# Nanobody swaps against an LprI-like domain

The target is the lysozyme inhibitor LprI-like N-terminal domain-containing protein from Pseudomonadota.

Target sequence: MQGVPAQSEDTADPIDKALRACLAADRGQSTAGMVECLGIAYEAWDRELNRTYDQLMRSLDQASRDKLRAAQRQWLVFRDADMAFQRQEFVAGNGKYGTLAGVTLASDNVETIRRRVMTLRAYLGPD

Starting nanobody, numbered sequentially along its chain: EVQLVESGGGLVQAGGSLRLSCVASGIPLGDRLMAWYRQPPGNERDWVATIFYESKLYADSVKGRFTVSRDNAKNTLYLQMNSLEPEDTATYYCWDAQNGIWGQGTLVTVSS

The predicted pose of the binder on its target:
Amino acid sequence: MQGVPAQSEDTADPIDKALRACLAADRGQSTAGMVECLGIAYEAWDRELNRTYDQLMRSLDQASRDKLRAAQRQWLVFRDADMAFQRQEFVAGNGKYGTLAGVTLASDNVETIRRRVMTLRAYLGPD
Amino acid sequence: EVQLVESGGGLVQAGGSLRLSCVASGIPLGDRLMAWYRQPPGNERDWVATIFYESKLYADSVKGRFTVSRDNAKNTLYLQMNSLEPEDTATYYCWDAQNGIWGQGTLVTVSS
């Protein structure tokens, strides 16, 4: 599932818009600055993940809440393990990704959490 | 099945220009982190340029001579190469960071 389409900028998520603005500014004109912008976006998506999860939990009956809680717990375990593996690859194999290693890792992390938010939002339905 | 296909390479005299294209299929390019790399004969792949949203970065060796861009309507990434020098001779690859996918490459030869 793809995230927000690039050609729909007026309907883009505010977090995506903020990332675009950060990258367009002077700081976004270096790999270090790109990583900084992505870090800000990651924290914003993390807050949005928590908000979306809480909203979805409140909308579900108990049996569905139990299933969602179990799924989210496993997703968090996977996310943390995957990030730890990716970070090890970045440190140990810095030359594997070359000059863009930090930006690539940061971008992948943002996309992973962003995608989970979009999945949870889909369960909430329209609105 | 994401695919990236480069084109536009060829033989050009020093001082000349070429525009490389990388057509993506299987995904929309959108605002994705994309890059151009090049592999000179007998050497490792070197980073050339990156585009992410509207942000563009260039290796010092190509700043002012190369421009990366994309046309999302055509799902195509471009590398405009001006003032080419013999050391720009290489196979040029586009790269999709999130899928870890390379194109097949397109050869650019710059003669003196």

All structures and binding effects here come from computation, not measurement.

## CDR2 and its neighbors

What happens when the binder swaps aspartate 31 to threonine and phenylalanine 52 to lysine? Asp31, in CDR1, forms a salt bridge with target Arg20, while Phe52, in CDR2, rests against target Leu23 and Leu38.

Result: The variant underperforms the starting design in silico and cannot be placed reliably. Losing a charge pair and putting a charge among leucines are both plausible costs.

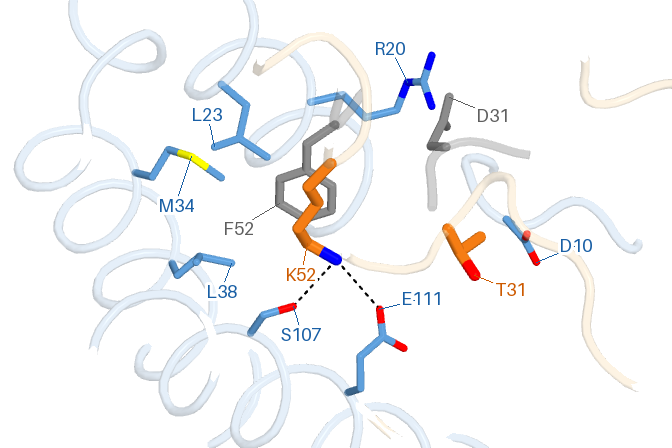
Phenylalanine 52 to lysine and aspartate 31 to threonine near target Arg20, Leu23 and Leu38, with old side chains gray, new ones orange and target residues blue. Throughout, dashed lines are the polar contacts of just the one model drawn; the text goes by what most predictions agree on, which may be fewer bonds.

How about phenylalanine 52 to tryptophan with glutamine 98 to arginine? Phe52 meets the two target leucines, and Gln98, in CDR3, lies against target Glu111.

Result: The pair is predicted to be strongly deleterious, leaving the binding mode uncertain. The larger ring may not fit, though its effect is not isolated.

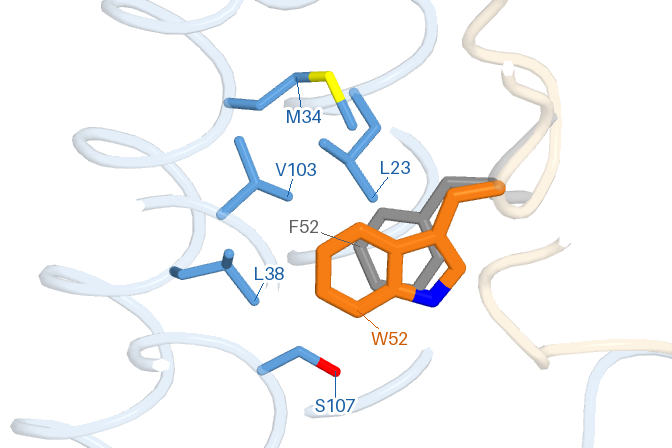
Phenylalanine 52 to tryptophan near target Leu23, Met34 and Leu38.

What do threonine 50 to leucine and serine 55 to aspartate do to CDR2? Thr50 touches target Leu100. Ser55 sits against target Leu23 and hydrogen-bonds to the backbone of target Gly28.

Result: This is computed to be highly unfavorable, and no dependable pose emerges. Both side chains grow, so crowding is possible, and aspartate could also repel backbone oxygens.

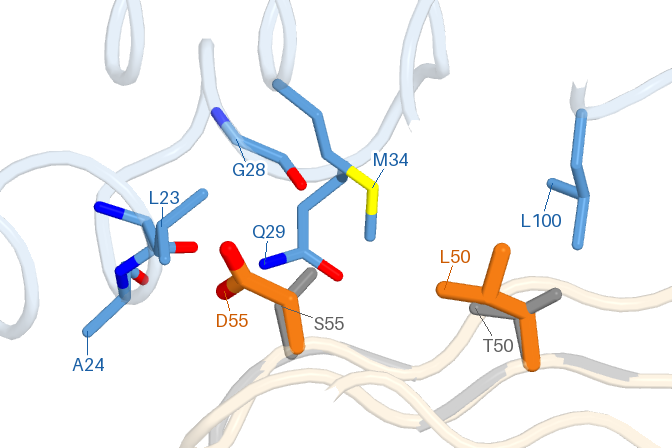
Serine 55 to aspartate and threonine 50 to leucine, laid onto the earlier pose, near target Leu23, Gly28 and Leu100.

Does it matter if we swap arginine 32 to leucine and glutamate 54 to tyrosine? Arg32, in CDR1, has no lasting target contact, while Glu54 forms another salt bridge with target Arg20.

Result: In silico, the variant underperforms badly and has no trustworthy placement. Tyrosine cannot supply the negative charge, which may be the cost. The starting sequence remains the working design.

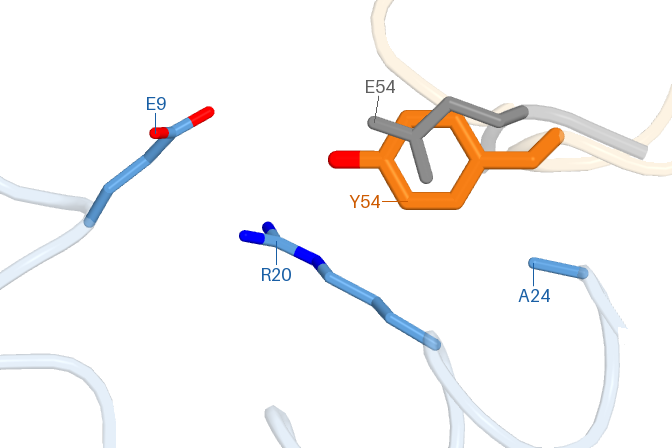
Glutamate 54 to tyrosine near target Glu9, Arg20 and Ala24.

## CDR3 and the other loops

What follows from phenylalanine 52 to tyrosine and glycine 100 to lysine? Phe52 leans on target Leu23 and Leu38, and Gly100, in CDR3, makes no consistent contact.

Result: These swaps are predicted to be strongly beneficial, and the variant becomes the working design. Tyr52 keeps both leucine contacts. Lys100 lies against target Phe90 and forms a salt bridge with target Asp108, while the hydrogen bond from binder Ser55 shifts from target Gly28 to Leu23. Lysine's greasy stem and charged tip seem to suit this mixed patch, but the swaps share the credit.

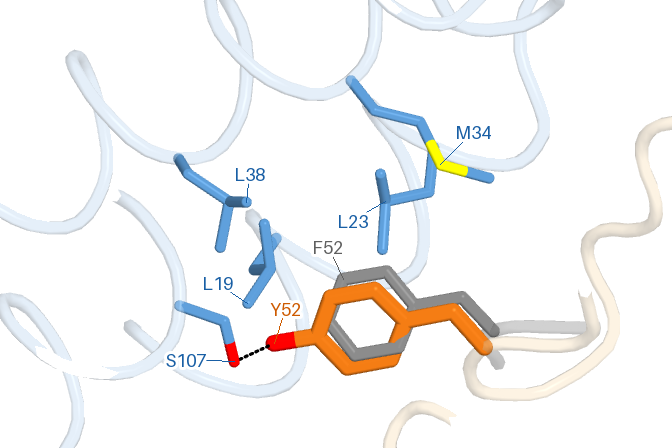
Phenylalanine 52 to tyrosine near target Leu23, Leu38 and Ser107.

Where do glutamine 98 to arginine and lysine 100 to asparagine take us? Gln98 touches target Glu111, and Lys100 engages target Phe90 and Asp108.

Result: The change is computed to be unfavorable. Arg98 gains a salt bridge with target Glu111 but approaches the like-charged target Arg115. Asn100 only grazes target Tyr97. The new charge pair apparently does not repay what is lost.

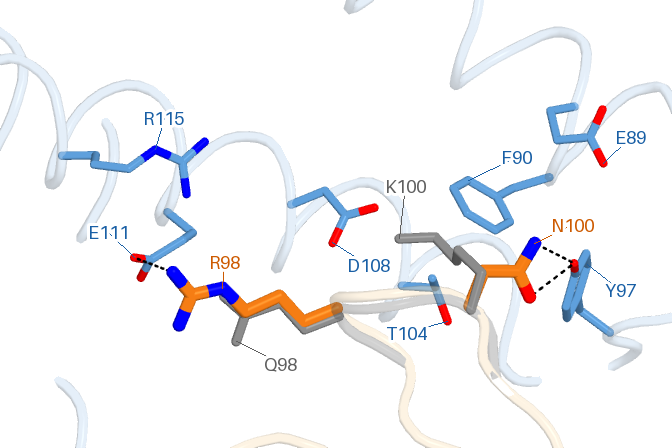
Glutamine 98 to arginine and lysine 100 to asparagine near target Phe90, Asp108, Glu111 and Arg115.

How does CDR2 respond to serine 55 to glutamate and leucine 57 to tyrosine? Ser55 hydrogen-bonds to the backbone of target Leu23 and Ala24. Leu57 covers target Gln29, Ser30, Thr31 and Met34.

Result: The variant falls far short in silico, with its docking unresolved. A loop this close to the target backbone may lack room for longer side chains.

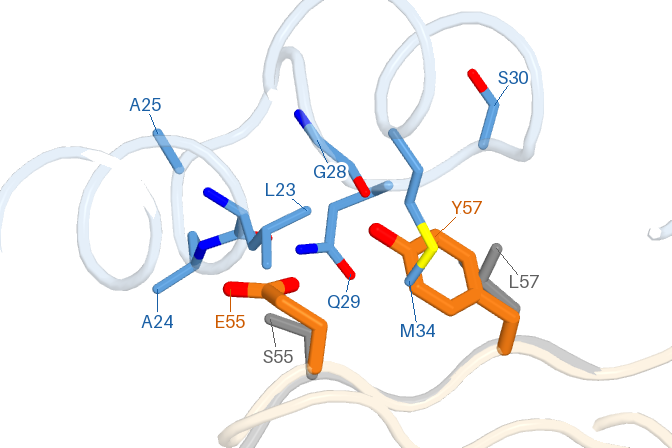
Leucine 57 to tyrosine and serine 55 to glutamate, laid onto the earlier pose, near target Leu23, Ala24, Gln29 and Met34.

What if aspartate 31 to glutamate accompanies lysine 100 to asparagine? The old residues form salt bridges with target Arg20 and Asp108, respectively.

Result: A strongly deleterious effect is predicted. Glu31 keeps its salt bridge, and Asn100 hydrogen-bonds to target Tyr97. Losing target Asp108 and Phe90 is therefore the likelier cost.

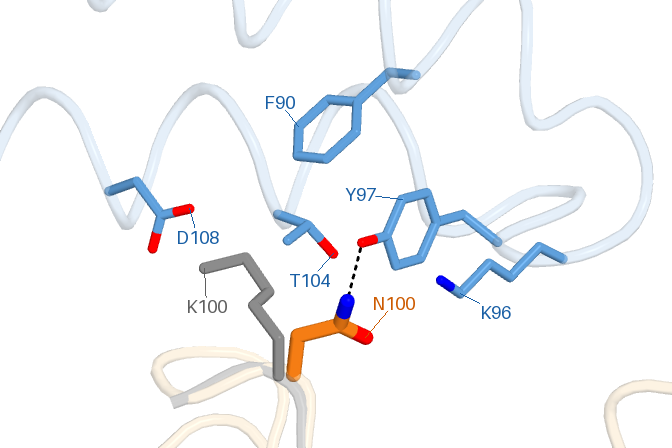
Lysine 100 to asparagine near target Phe90, Tyr97 and Asp108.

And arginine 32 to asparagine with lysine 100 to asparagine? Arg32 has no regular partner, while Lys100 spans target Phe90 and Asp108.

Result: This too is computed to be highly unfavorable. Neither asparagine holds a contact. Asn100 accompanies a decline whichever swap joins it, which suggests that the lysine matters.

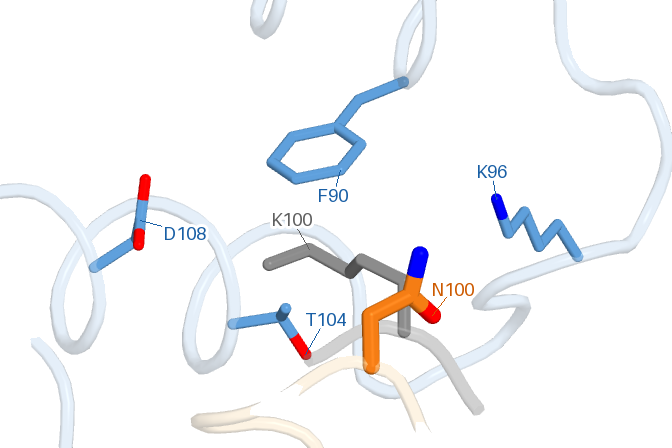
Lysine 100 to asparagine near target Phe90, Thr104 and Asp108.

## CDR1 and the surrounding surface

What comes of leucine 33 to alanine and serine 55 to valine? Leu33, in CDR1, touches target Val103, and Ser55 bonds to the backbone of target Leu23 and Ala24.

Result: The variant underperforms by a wide margin in silico, and its position is uncertain. Alanine may leave a gap, while branched valine has no hydroxyl and may crowd the target.

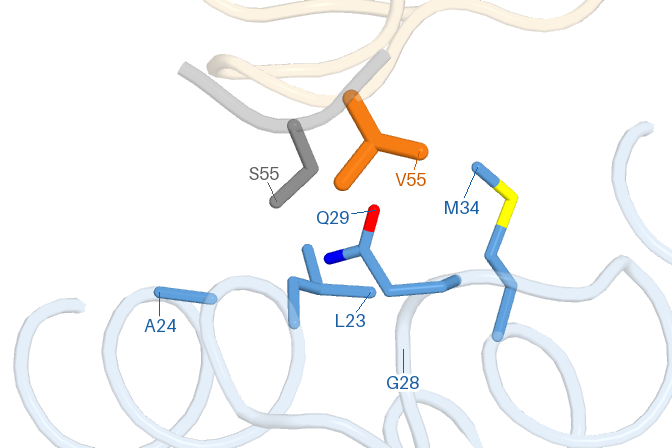
Serine 55 to valine near target Leu23, Ala24 and Gly28.

How do arginine 32 to tyrosine and alanine 97 to histidine fare? Arg32 is largely unengaged, and Ala97, in CDR3, just brushes target Thr104 and Asp108.

Result: They are predicted to be deleterious. Tyr32 hydrogen-bonds to target Ser107, and His97 to the backbone of target Thr104. However, binder Leu33 loses target Val103, and framework Tyr37 loses its hydrogen bond to target Tyr97. The added rings may displace established contacts.

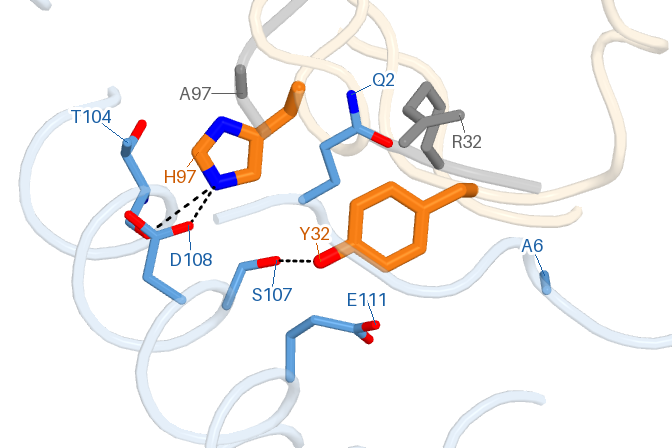
Alanine 97 to histidine and arginine 32 to tyrosine near target Thr104, Ser107 and Asp108.

What about arginine 32 to isoleucine and tyrosine 53 to threonine? Arg32 holds no contact, whereas Tyr53 lies across target Leu19, Arg20 and Leu23.

Result: The computed effect is unfavorable. Ile32 finds no partner, Thr53 hardly reaches target Arg20 and Leu23, and binder Glu54 loses its salt bridge. The broad ring probably covers this helix and steadies its neighbor.

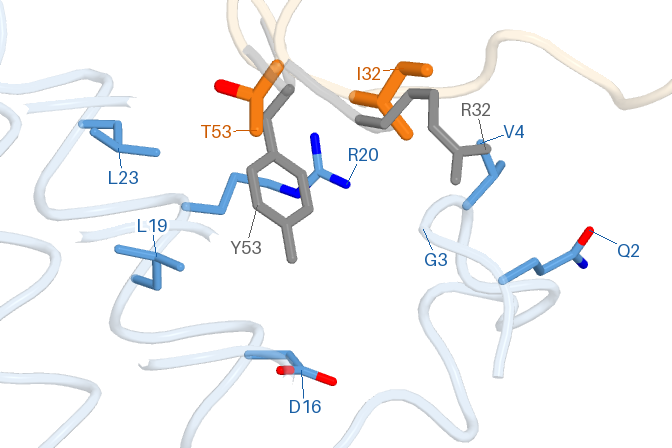
Tyrosine 53 to threonine and arginine 32 to isoleucine, with target Leu19, Arg20 and Leu23.

What happens with aspartate 31 to glutamate and leucine 57 to tyrosine? Asp31 pairs with target Arg20, and Leu57 meets target Gln29 through Thr31 and Met34.

Result: In silico, this underperforms the working design. Tyr57 hydrogen-bonds to the backbone of target Leu23 and Gly28, but Glu31 only skims target Arg20. Binder Leu33 and Thr50 also lose hydrophobic contacts, suggesting a less snug fit.

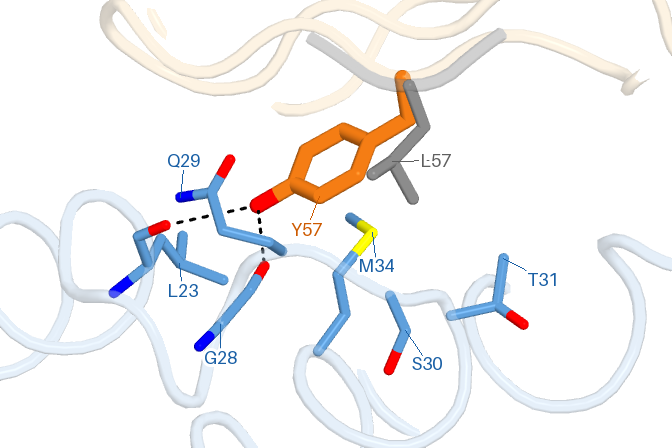
Leucine 57 to tyrosine near target Leu23, Gly28, Gln29 and Met34.

How would leucine 33 to tryptophan and glutamate 54 to aspartate play out? Leu33 touches target Val103. Glu54 pairs with target Arg20 and sits near the like-charged target Glu9.

Result: The prediction is deleterious. Asp54 keeps the salt bridge, and Trp33 reaches target Leu100, Val103, Thr104 and Ser107, while binder Thr50 loses target Leu100. These contacts do not clearly explain the decline.

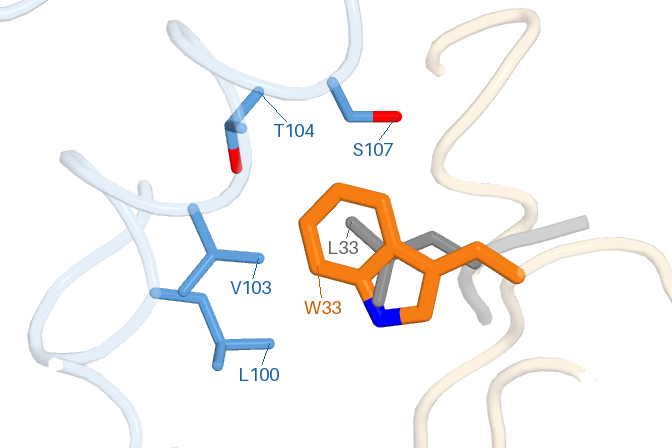
Leucine 33 to tryptophan near target Leu100, Val103, Thr104 and Ser107.

## Target loops and the edges of the interface

What should we expect from serine 55 to tyrosine and lysine 100 to glutamate? Ser55 bonds to the target backbone, and Lys100 pairs with target Asp108.

Result: The combination is computed to be highly unfavorable, with no credible binding mode. Glutamate would face a like charge and tyrosine a tight space, so either could be responsible.

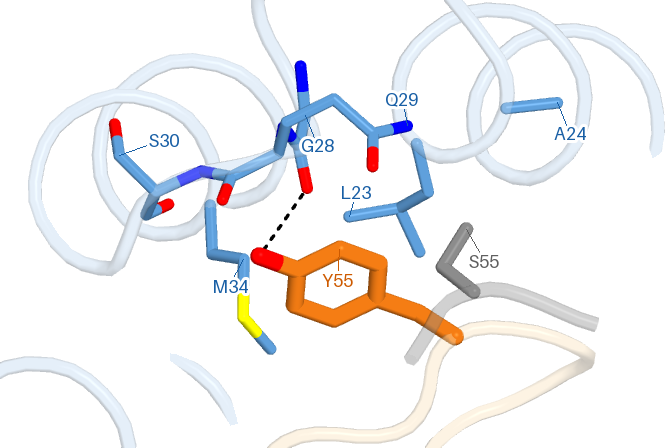
Serine 55 to tyrosine near target Leu23, Ala24 and Gly28.

What do aspartate 31 to lysine and leucine 57 to serine bring? Asp31 pairs with target Arg20, and Leu57 lies along target Gln29 through Thr31 and Met34.

Result: The variant underperforms in silico. Lys31 touches target Asp10 instead, and Ser57 keeps only target Ser30. Binder Trp47 and Thr50 pick up target Thr31 and Met34, partly replacing the leucine, so the charge reversal may be the greater cost.

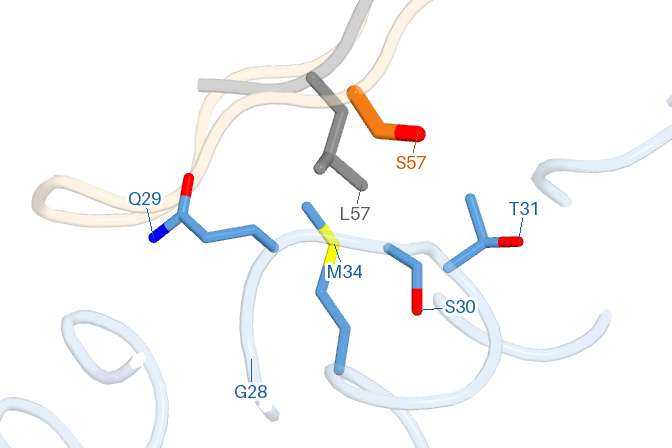
Leucine 57 to serine near target Ser30, Thr31 and Met34.

Do arginine 32 to serine and glutamine 98 to lysine change anything? Arg32 lacks a stable partner, and Gln98 rests against target Glu111.

Result: They are predicted to be neutral and are not carried forward. Ser32 makes no lasting contact, and Lys98 scarcely meets target Glu111. Neither position seems central.

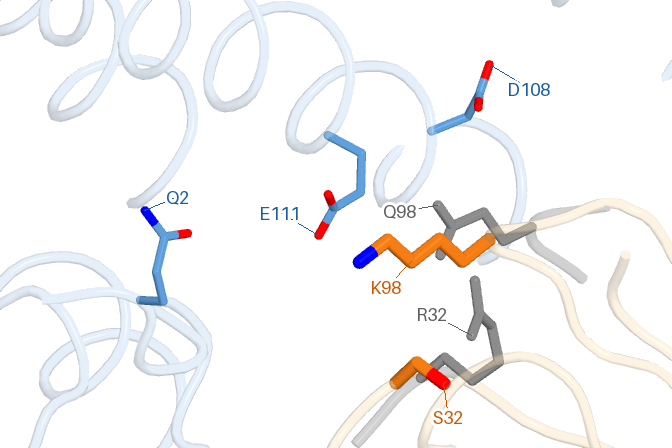
Glutamine 98 to lysine and arginine 32 to serine, with target Asp108 and Glu111.

What is the effect of serine 55 to glycine and leucine 57 to alanine? Ser55 bonds to the backbone of target Leu23 and Ala24, and Leu57 covers target Gln29 through Thr31 and Met34.

Result: The variant outperforms the working design in silico and replaces it. Gly55 makes a backbone-to-backbone hydrogen bond with target Leu23, and Ala57 touches target Ser30. Binder Trp47, Thr50 and Glu54 gain target Thr31, Met34 and Ala24, respectively. Smaller residues probably let CDR2 settle closer, though neither swap is tested alone.

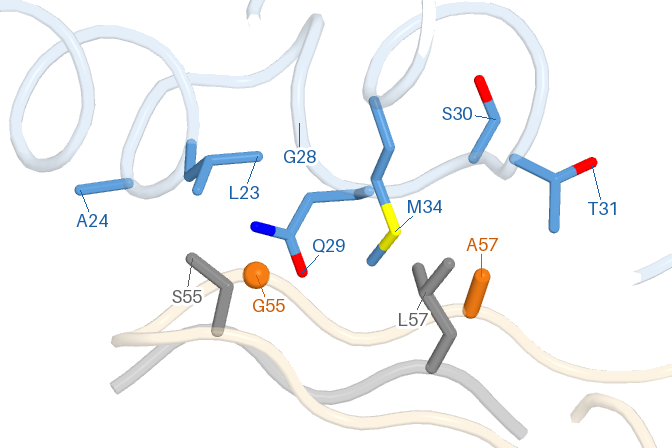
Leucine 57 to alanine and serine 55 to glycine near target Leu23, Ala24, Ser30 and Met34.

How much do proline 28 to threonine and glycine 30 to glutamate matter in CDR1? Pro28 has no persistent contact, and Gly30 grazes target Pro5.

Result: The computed effect is neutral, so the working design stands. Thr28 remains unengaged, Glu30 brushes target Ala6, and binder Tyr52 loses a hydrogen bond to target Ser107. Both swapped positions appear peripheral.

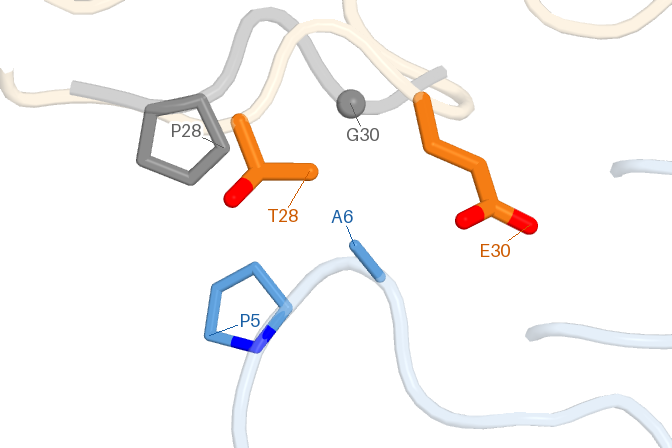
Glycine 30 to glutamate and proline 28 to threonine, with target Pro5 and Ala6.

## What the target wants

The best design carries phenylalanine 52 to tyrosine, serine 55 to glycine, leucine 57 to alanine and glycine 100 to lysine. It far outperforms the start in silico, with moderate confidence in the predicted interface.

Final sequence: EVQLVESGGGLVQAGGSLRLSCVASGIPLGDRLMAWYRQPPGNERDWVATIYYEGKAYADSVKGRFTVSRDNAKNTLYLQMNSLEPEDTATYYCWDAQNKIWGQGTLVTVSS

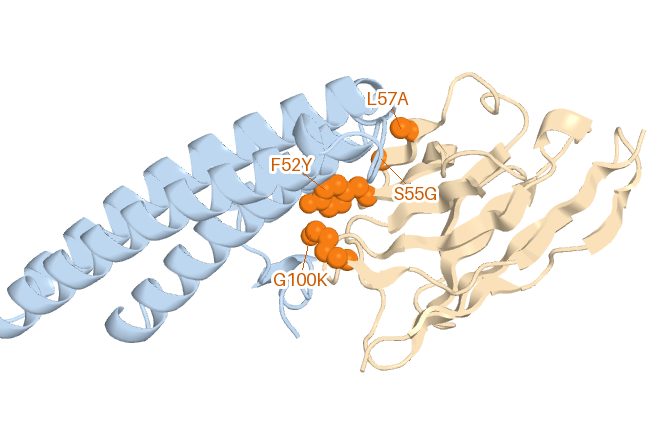
The final complex, with the target pale blue, the binder pale orange and side chains that differ from the start as orange spheres.

The predictions favor hydrophobic contact flanked by charge pairs. Binder Tyr52 and Tyr53 lay aromatic rings around target Leu23, and Leu33 meets target Val103. Binder Tyr37, Trp47, Thr50 and Trp95 together cover target Tyr97 and Leu100, although only Thr50 among them is varied. Acidic binder residues at 31 and 54 suit target Arg20, while lysine at 100 suits target Phe90 and Asp108. Binder positions 55 and 57 do best when both are small.

The predictions disfavor anything larger than serine at binder position 55, lysine or tryptophan at 52, loss of the ring at 53, and removal or reversal of those charges. They also warn against bulk that makes new contacts while displacing existing ones. Every variant carries paired swaps, so each single-position preference remains an inference.